# Side-chain substitutions in a minibinder against a PIN domain-containing protein

## The starting design and its pose

The target was a PIN domain-containing protein from Alphaproteobacteria, possibly a single domain of it, and the binder was a 70-residue minibinder. All structures and binding effects described here were predicted by computation and were not measured in a laboratory.

Target sequence: MRCGVATSRPFFDTNVLVYLIASESARAQRSAAIMAAGGCVSVQVLNEFVSVTRRKQSLDWDAVEAWLDLFRSDLTVVPMTSETQARATAIARRRQINIYDATILAAAEQAGCDVVFTEDLQHGQVIGGLTIRNPFLDP

Starting binder sequence: MTIEEIKKLSDEELVEYLPFLIALAIEFRDSDNIDEVYEEIKEVLKVIEEKYPSPPVRILKKILKLQISR

Backbone model:
Amino acid sequence: MRCGVATSRPFFDTNVLVYLIASESARAQRSAAIMAAGGCVSVQVLNEFVSVTRRKQSLDWDAVEAWLDLFRSDLTVVPMTSETQARATAIARRRQINIYDATILAAAEQAGCDVVFTEDLQHGQVIGGLTIRNPFLDP
Amino acid sequence: MTIEEIKKLSDEELVEYLPFLIALAIEFRDSDNIDEVYEEIKEVLKVIEEKYPSPPVRILKKILKLQISR
């Protein structure tokens, strides 16, 4: 229960972060706009950010570390535990979705999020207490 | 927008303006005039550096600084 102030608590999938570096300008603008008030990522999202930006954008390690410093200082980083994993498999089984999407949902639940920004699940779907939104769709 | 106009922006107005600059940083990353664009953005960042930034302004400034530091 939130007392005093009604605020959204978003969770960001990896592409929201990557589009700040390598995307068309409209996607970068949308990623920045939705991140401005803060939110959550998981340790796995940060690892995926490293993998994608190193492999596909050839970002050097100094640049990768500078971006990670921003994310770790200005976002909430959700730890990945064996209990997170167990919850992810329960979600994957119940909802018949892949384990990677289920892990995003498990981490977002653990952090108390109400919205997940991702391209990989159906926009507008409600899963438990989470609303799935693709911020890059045209109206 | 001129430097003098930028000095007068509120935090809320900066939150709306900075994502536009983030878009510009990406849009012109492969253009012939990238150096001119990045220098203009650096001047804007200097002007707003002294303001007491709300958390949204702070994160947006950090994103923009990283984008133009190539």

The binder met a largely helical surface of the target through its helices 2 and 4. On helix 2, Pro19, Ile22, Ala23 and Ile26 covered a stretch of the target running from Ile21 to Ala33 and including Ala28 and Ala32. In the following loop, binder Arg29 formed a hydrogen bond to the backbone of target Ser23.

On helix 4, Pro56, Ile59 and Leu60 gathered around target Ala36, while Ile63 and Leu66 lay against a hydrophobic patch formed by the target's Leu20, Ala66, Trp67 and Leu70. Binder Lys62 made a salt bridge with target Asp74, and binder Gln67 made a hydrogen bond to the backbone of target Leu20.

Each candidate carried a single substitution in the binder and was compared with the incumbent, the best design up to that point.

## The contact faces of helices 2 and 4

For Lys62Ile, the predicted call was far worse. The lysine, on helix 4, had rested against target Leu70 and Asp74 and paired its charge with the aspartate. With isoleucine, no reliable binding pose emerged. A short, branched hydrocarbon cannot form a salt bridge, so the loss of that pairing was a plausible cause.

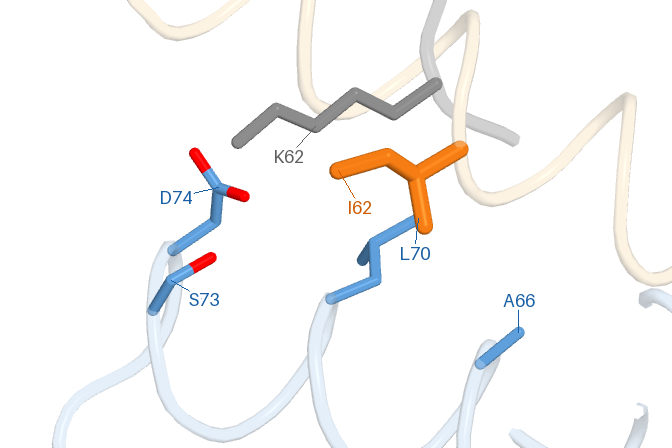
Lys62Ile, laid onto the earlier pose, with the old side chain in gray, the new one in orange and target Ala66, Leu70, Ser73 and Asp74 in blue. Each close-up shows one of several predicted models, with close polar atoms joined by dashes; a bond that most other predictions lack is treated as absent in the text.

Against the incumbent, the Pro19Ala candidate lost heavily on predicted affinity. The proline, on helix 2, had contacted target Ala32 and Ala33, and alanine kept both while adding Gln29. Binder Phe20 also settled against Gln29, and binder Glu27 gained a hydrogen bond to target Ser25. However, binder Ile22 lost target Ala28 and Ala32, and binder Ile26 lost target Ile21. This suggested that helix 2 had shifted, giving up nonpolar packing for less useful contacts with polar residues.

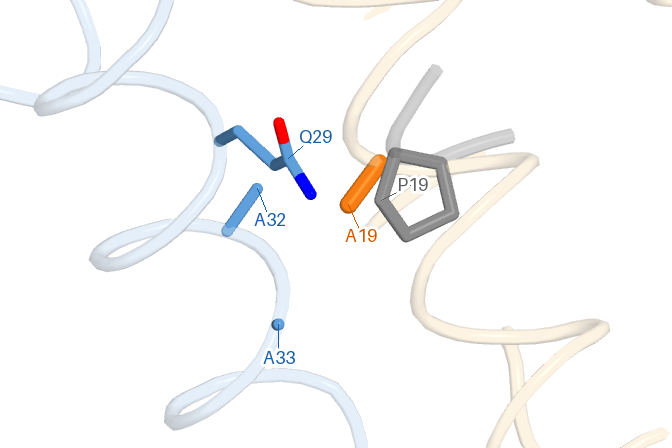
Pro19Ala beside target Gln29, Ala32 and Ala33.

The Leu60Ile substitution was computed to be strongly destabilizing for binding. Leucine had reached from helix 4 to both Ala32 and Ala36 of the target, whereas isoleucine reached only Ala36, and binder Ile26 again parted from target Ile21. The two isomers are similarly hydrophobic, but isoleucine branches closer to the backbone. Shape therefore appeared to matter against these alanines.

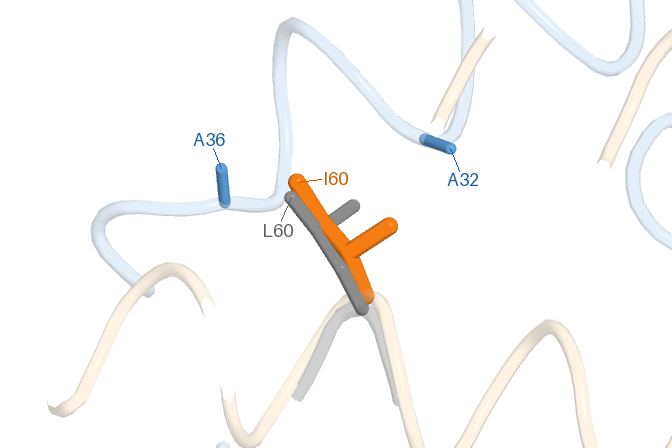
Leu60Ile beside target Ala32 and Ala36.

With Pro19Thr, modelled binding to the target became much worse. The proline's packing against target Ala32 and Ala33 gave way to a complex that could not be placed with confidence. Threonine brings a hydroxyl toward methyl groups that cannot bond with it. Like alanine, it also lacks the ring that restrains the backbone, which may have been the shared problem.

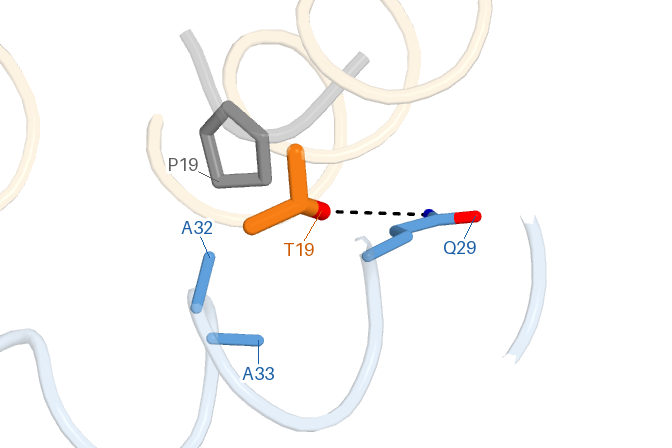
Pro19Thr beside target Gln29, Ala32 and Ala33.

The Ile59Glu candidate was assessed next, and the predicted verdict was severely detrimental. The isoleucine, on helix 4, had contacted target Ala36, Leu70 and Asp74, but the glutamate version had no dependable pose. A carboxylate here would be expected to lose water against nonpolar side chains and to be repelled by Asp74.

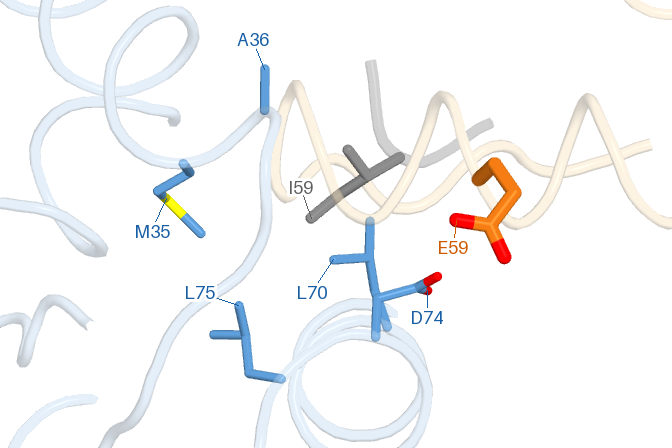
Ile59Glu, laid onto the earlier pose, with target Met35, Ala36, Leu70, Asp74 and Leu75.

## The loop and the margin of helix 2

According to the model, Arg29Leu likely diminished binding by a large margin. Leucine could not replace the arginine's hydrogen bond to the backbone of target Ser23 and made no persistent contact of its own. Further away, binder Ile22 lost target Ala28, and binder Ile59 lost target Ala36 and Leu70. The spread of these losses suggested that the loop's polar anchor helped seat both helices.

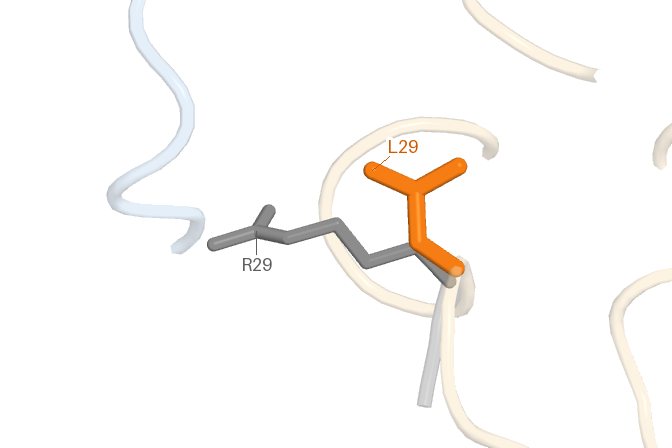
Arg29Leu, with the old binder laid onto the new pose and no target residue close enough to be drawn.

For Phe20Tyr, the predicted call was essentially no difference. The phenylalanine, on helix 2, only grazed target Gln29, and tyrosine did the same. The added hydroxyl presumably remained in solvent at the edge of the interface. The starting design stayed as the incumbent.

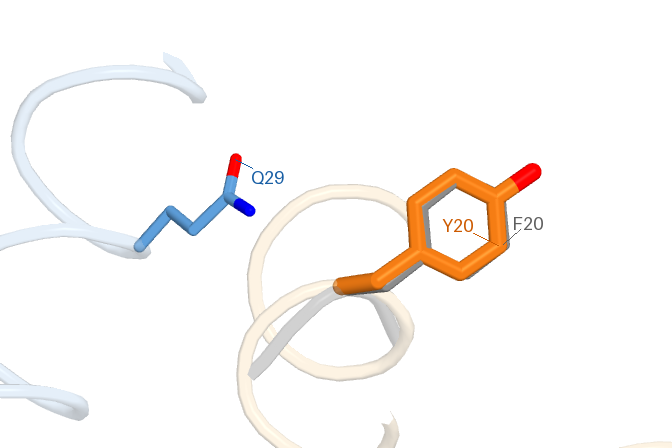
Phe20Tyr beside target Gln29.

## Helix 4 at positions 63 and 56

Compared with the incumbent, the Ile63Leu candidate lost on predicted affinity. Isoleucine had sat against target Leu20 and Trp67. Leucine retained these and extended to Ala32 and Leu70, but on helix 2, Ile22 lost target Ala28 and Ala32, and Ile26 lost target Ile21. The reshaped side chain may have gained its contacts by displacing the neighbouring helix, so a local gain was a poor guide to the whole interface.

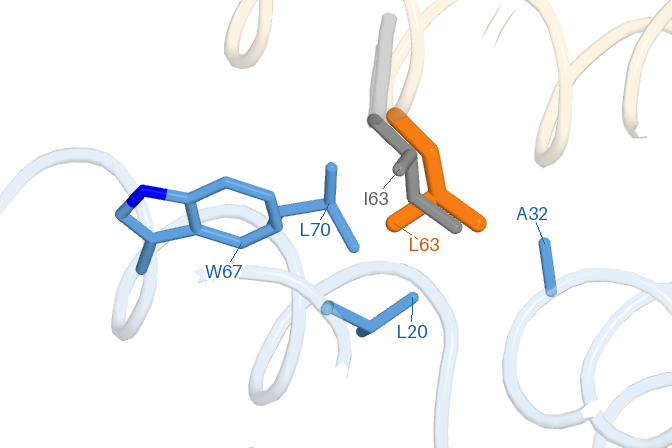
Ile63Leu among target Leu20, Ala32, Trp67 and Leu70.

The Ile63Tyr substitution was predicted to be highly destabilizing for binding. The isoleucine's fit against target Leu20 and Trp67 was replaced by an uncertain pose. Tyrosine is much larger and has a polar tip. Taken with the leucine result, this pointed to a closely fitted site with little tolerance for a different shape.

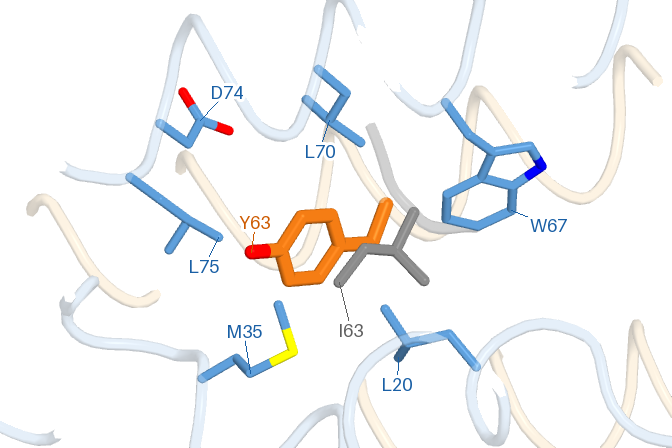
Ile63Tyr with target Leu20, Met35, Trp67, Leu70, Asp74 and Leu75.

With Pro56Val, computed binding stayed about where it was. The proline had touched target Ala36, while valine had no lasting contact with the target. Binder Ile59 picked up target Met35 and Leu75, and binder Leu66 lost target Leu70. These changes may have roughly cancelled, and the substitution was not carried forward.

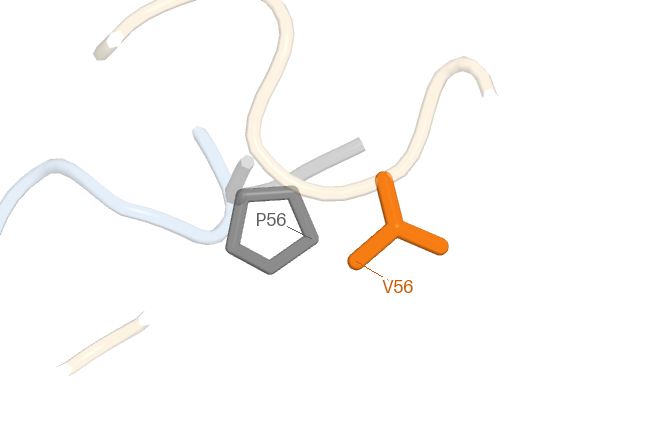
Pro56Val, with the old binder laid onto the new pose and no target residue near enough to be shown.

## Helix 2 against the target's alanines

On evaluation, Pro19Asn was predicted to be very detrimental. Where proline had lain on target Ala32 and Ala33, asparagine left the binder without a credible pose. Its amide is a poor partner for methyl groups, but polarity alone could not account for this position, because alanine had also fared badly. The results together suggested a need for proline's compact ring, its backbone restraint, or both.

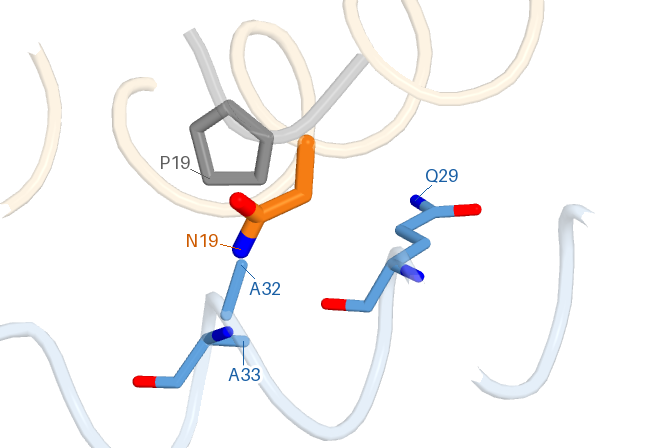
Pro19Asn beside target Gln29, Ala32 and Ala33.

The model indicated that Ile22Val likely enhanced binding. Valine contacted target Ala28 and Ala32, just as isoleucine had, so the contacts did not explain the gain. One possibility was that a side chain shorter by one carbon sat more comfortably against this flat patch. The candidate became the incumbent, and subsequent substitutions were made with Val22 in place.

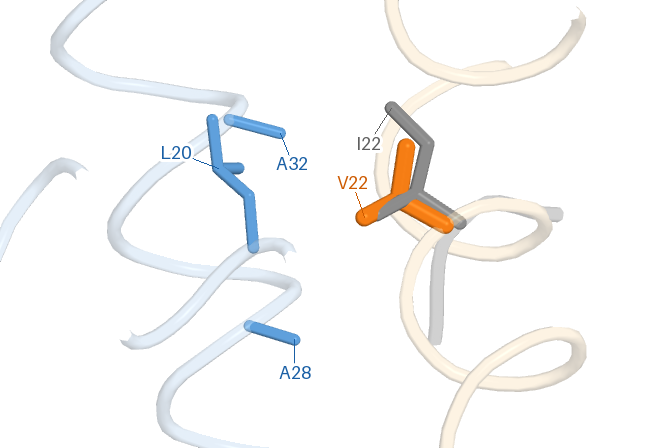
Ile22Val with target Leu20, Ala28 and Ala32.

## Helix 4 opposite Asp74 and Trp67

For Arg58Lys, the computed call was no appreciable difference. Neither side chain made sustained contact with the target from this position on helix 4, and the exchange preserved the positive charge, which probably explained the result. Arg58 was retained.

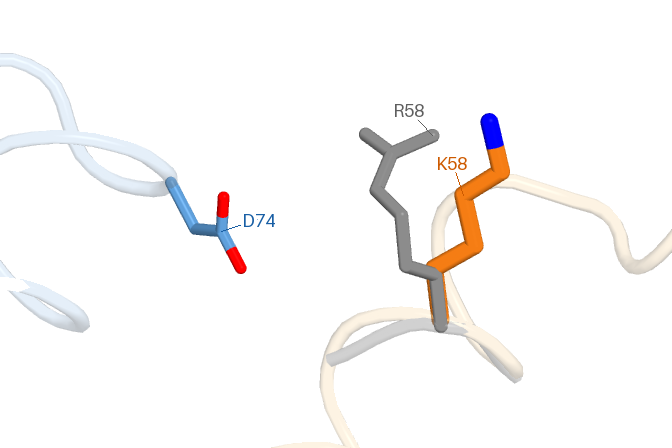
Arg58Lys near target Asp74.

Against the incumbent, the Ile59Phe candidate won on predicted affinity. In the Val22 background, isoleucine had contacted target Ala36 and Asp74. Phenylalanine kept these and also reached Met35, Leu70 and Leu75. Binder Lys62 lost its packing against target Asp74, although the salt bridge remained. The ring appeared to fill a hydrophobic recess that isoleucine had only partly occupied. This candidate, carrying Val22 and Phe59, became the incumbent.

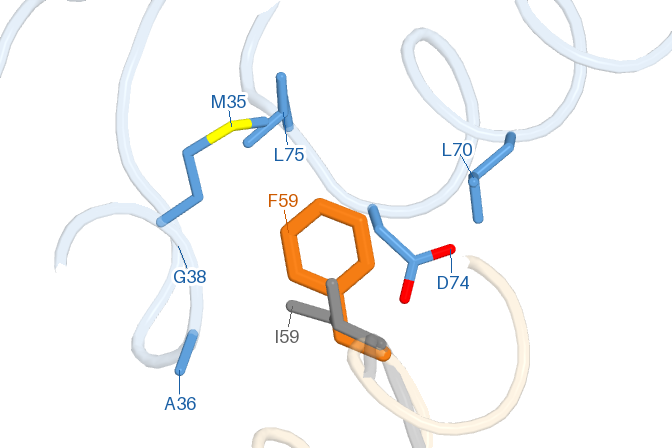
Ile59Phe among target Met35, Ala36, Gly38, Leu70, Asp74 and Leu75.

The Gln67Phe substitution was modelled as destabilizing for binding. Glutamine had leaned on target Trp67 while hydrogen bonding to the backbone of target Leu20. Phenylalanine kept the Trp67 contact and added target Ile21, but could not make the hydrogen bond. The extra nonpolar contact apparently did not compensate for the missing amide.

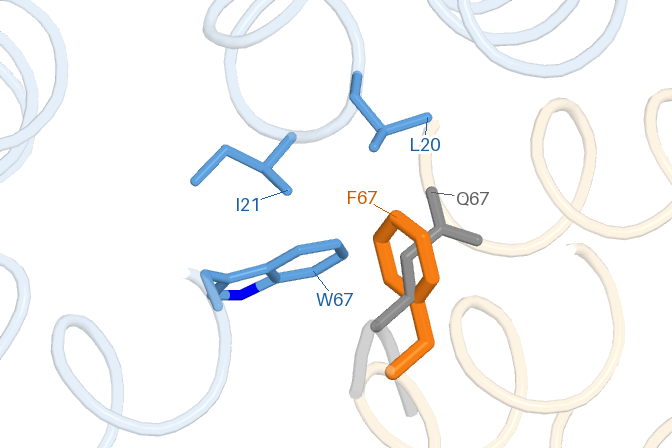
Gln67Phe beside target Leu20, Ile21 and Trp67.

With Gln67Lys, predicted binding to the target became worse. Lysine preserved the glutamine's Trp67 contact and its hydrogen bond to the Leu20 backbone, and added a bond to the backbone of target Ile21. Meanwhile, binder Ile26 lost its packing on Ile21. Hydrogen bonding alone was therefore not sufficient here. The cost may have come from that lost packing or from partly burying a charge.

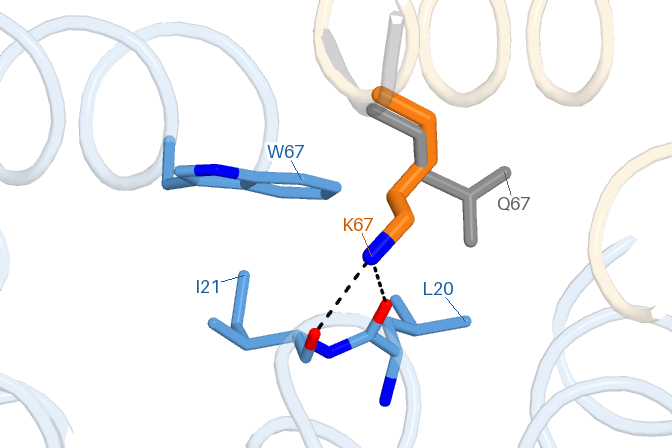
Gln67Lys beside target Leu20, Ile21 and Trp67.

The Phe59Tyr candidate received a predicted verdict of strongly detrimental. Phenylalanine had nestled among target Met35, Ala36, Leu70, Asp74 and Leu75, whereas tyrosine yielded no trustworthy pose. The only chemical difference was a hydroxyl, which may have been crowded or left without a partner in the recess. As with glutamate earlier, a polar group seemed unwelcome at this position.

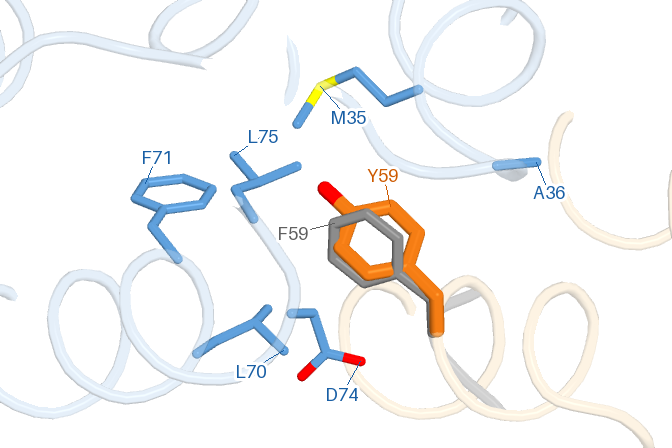
Phe59Tyr, laid onto the earlier pose, with target Met35, Ala36, Leu70, Phe71, Asp74 and Leu75.

## The resulting interface

The best design overall carried Ile22Val and Ile59Phe. Its predicted binding was far better than that of the starting design, and its interface was modelled with confidence.

Final binder sequence: MTIEEIKKLSDEELVEYLPFLVALAIEFRDSDNIDEVYEEIKEVLKVIEEKYPSPPVRFLKKILKLQISR

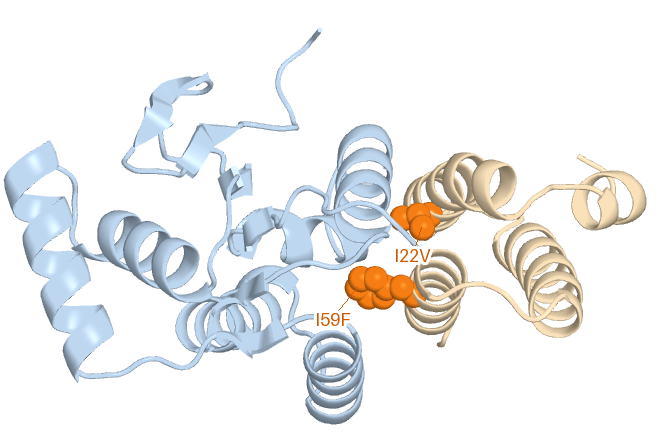
The final complex, with the target in pale blue, the binder in pale orange and the side chains that differ from the start as orange spheres.

The predictions favored closely fitted nonpolar side chains across the middle of this site. On binder helix 2, these were proline at position 19, against target Gln29, Ala32 and Ala33, and a compact valine at 22, against Ala28 and Ala32. On helix 4, they were phenylalanine at 59 in the recess lined by target Met35, Leu70 and Leu75, leucine at 60 over Ala32 and Ala36, and isoleucine at 63 against Leu20 and Trp67. Binder Ala23, Ile26 and Leu66 also contributed contacts but were never varied.

Around this core, the predictions favored keeping the polar anchors: Arg29 to the backbone of target Ser23, Lys62 to target Asp74, and the neutral amide of Gln67 to the backbone of target Leu20. Binder positions 20, 56 and 58 tolerated the substitutions tried, without benefit.

The changes to avoid, on the same computed evidence, were replacing Pro19, placing a charge or hydroxyl at 59, exchanging leucine and isoleucine at 60 or 63, introducing tyrosine at 63 or lysine at 67, and trading a polar anchor for a hydrophobic residue. New contacts did not improve predicted binding in any candidate where they came at the expense of helix 2's existing packing on the target.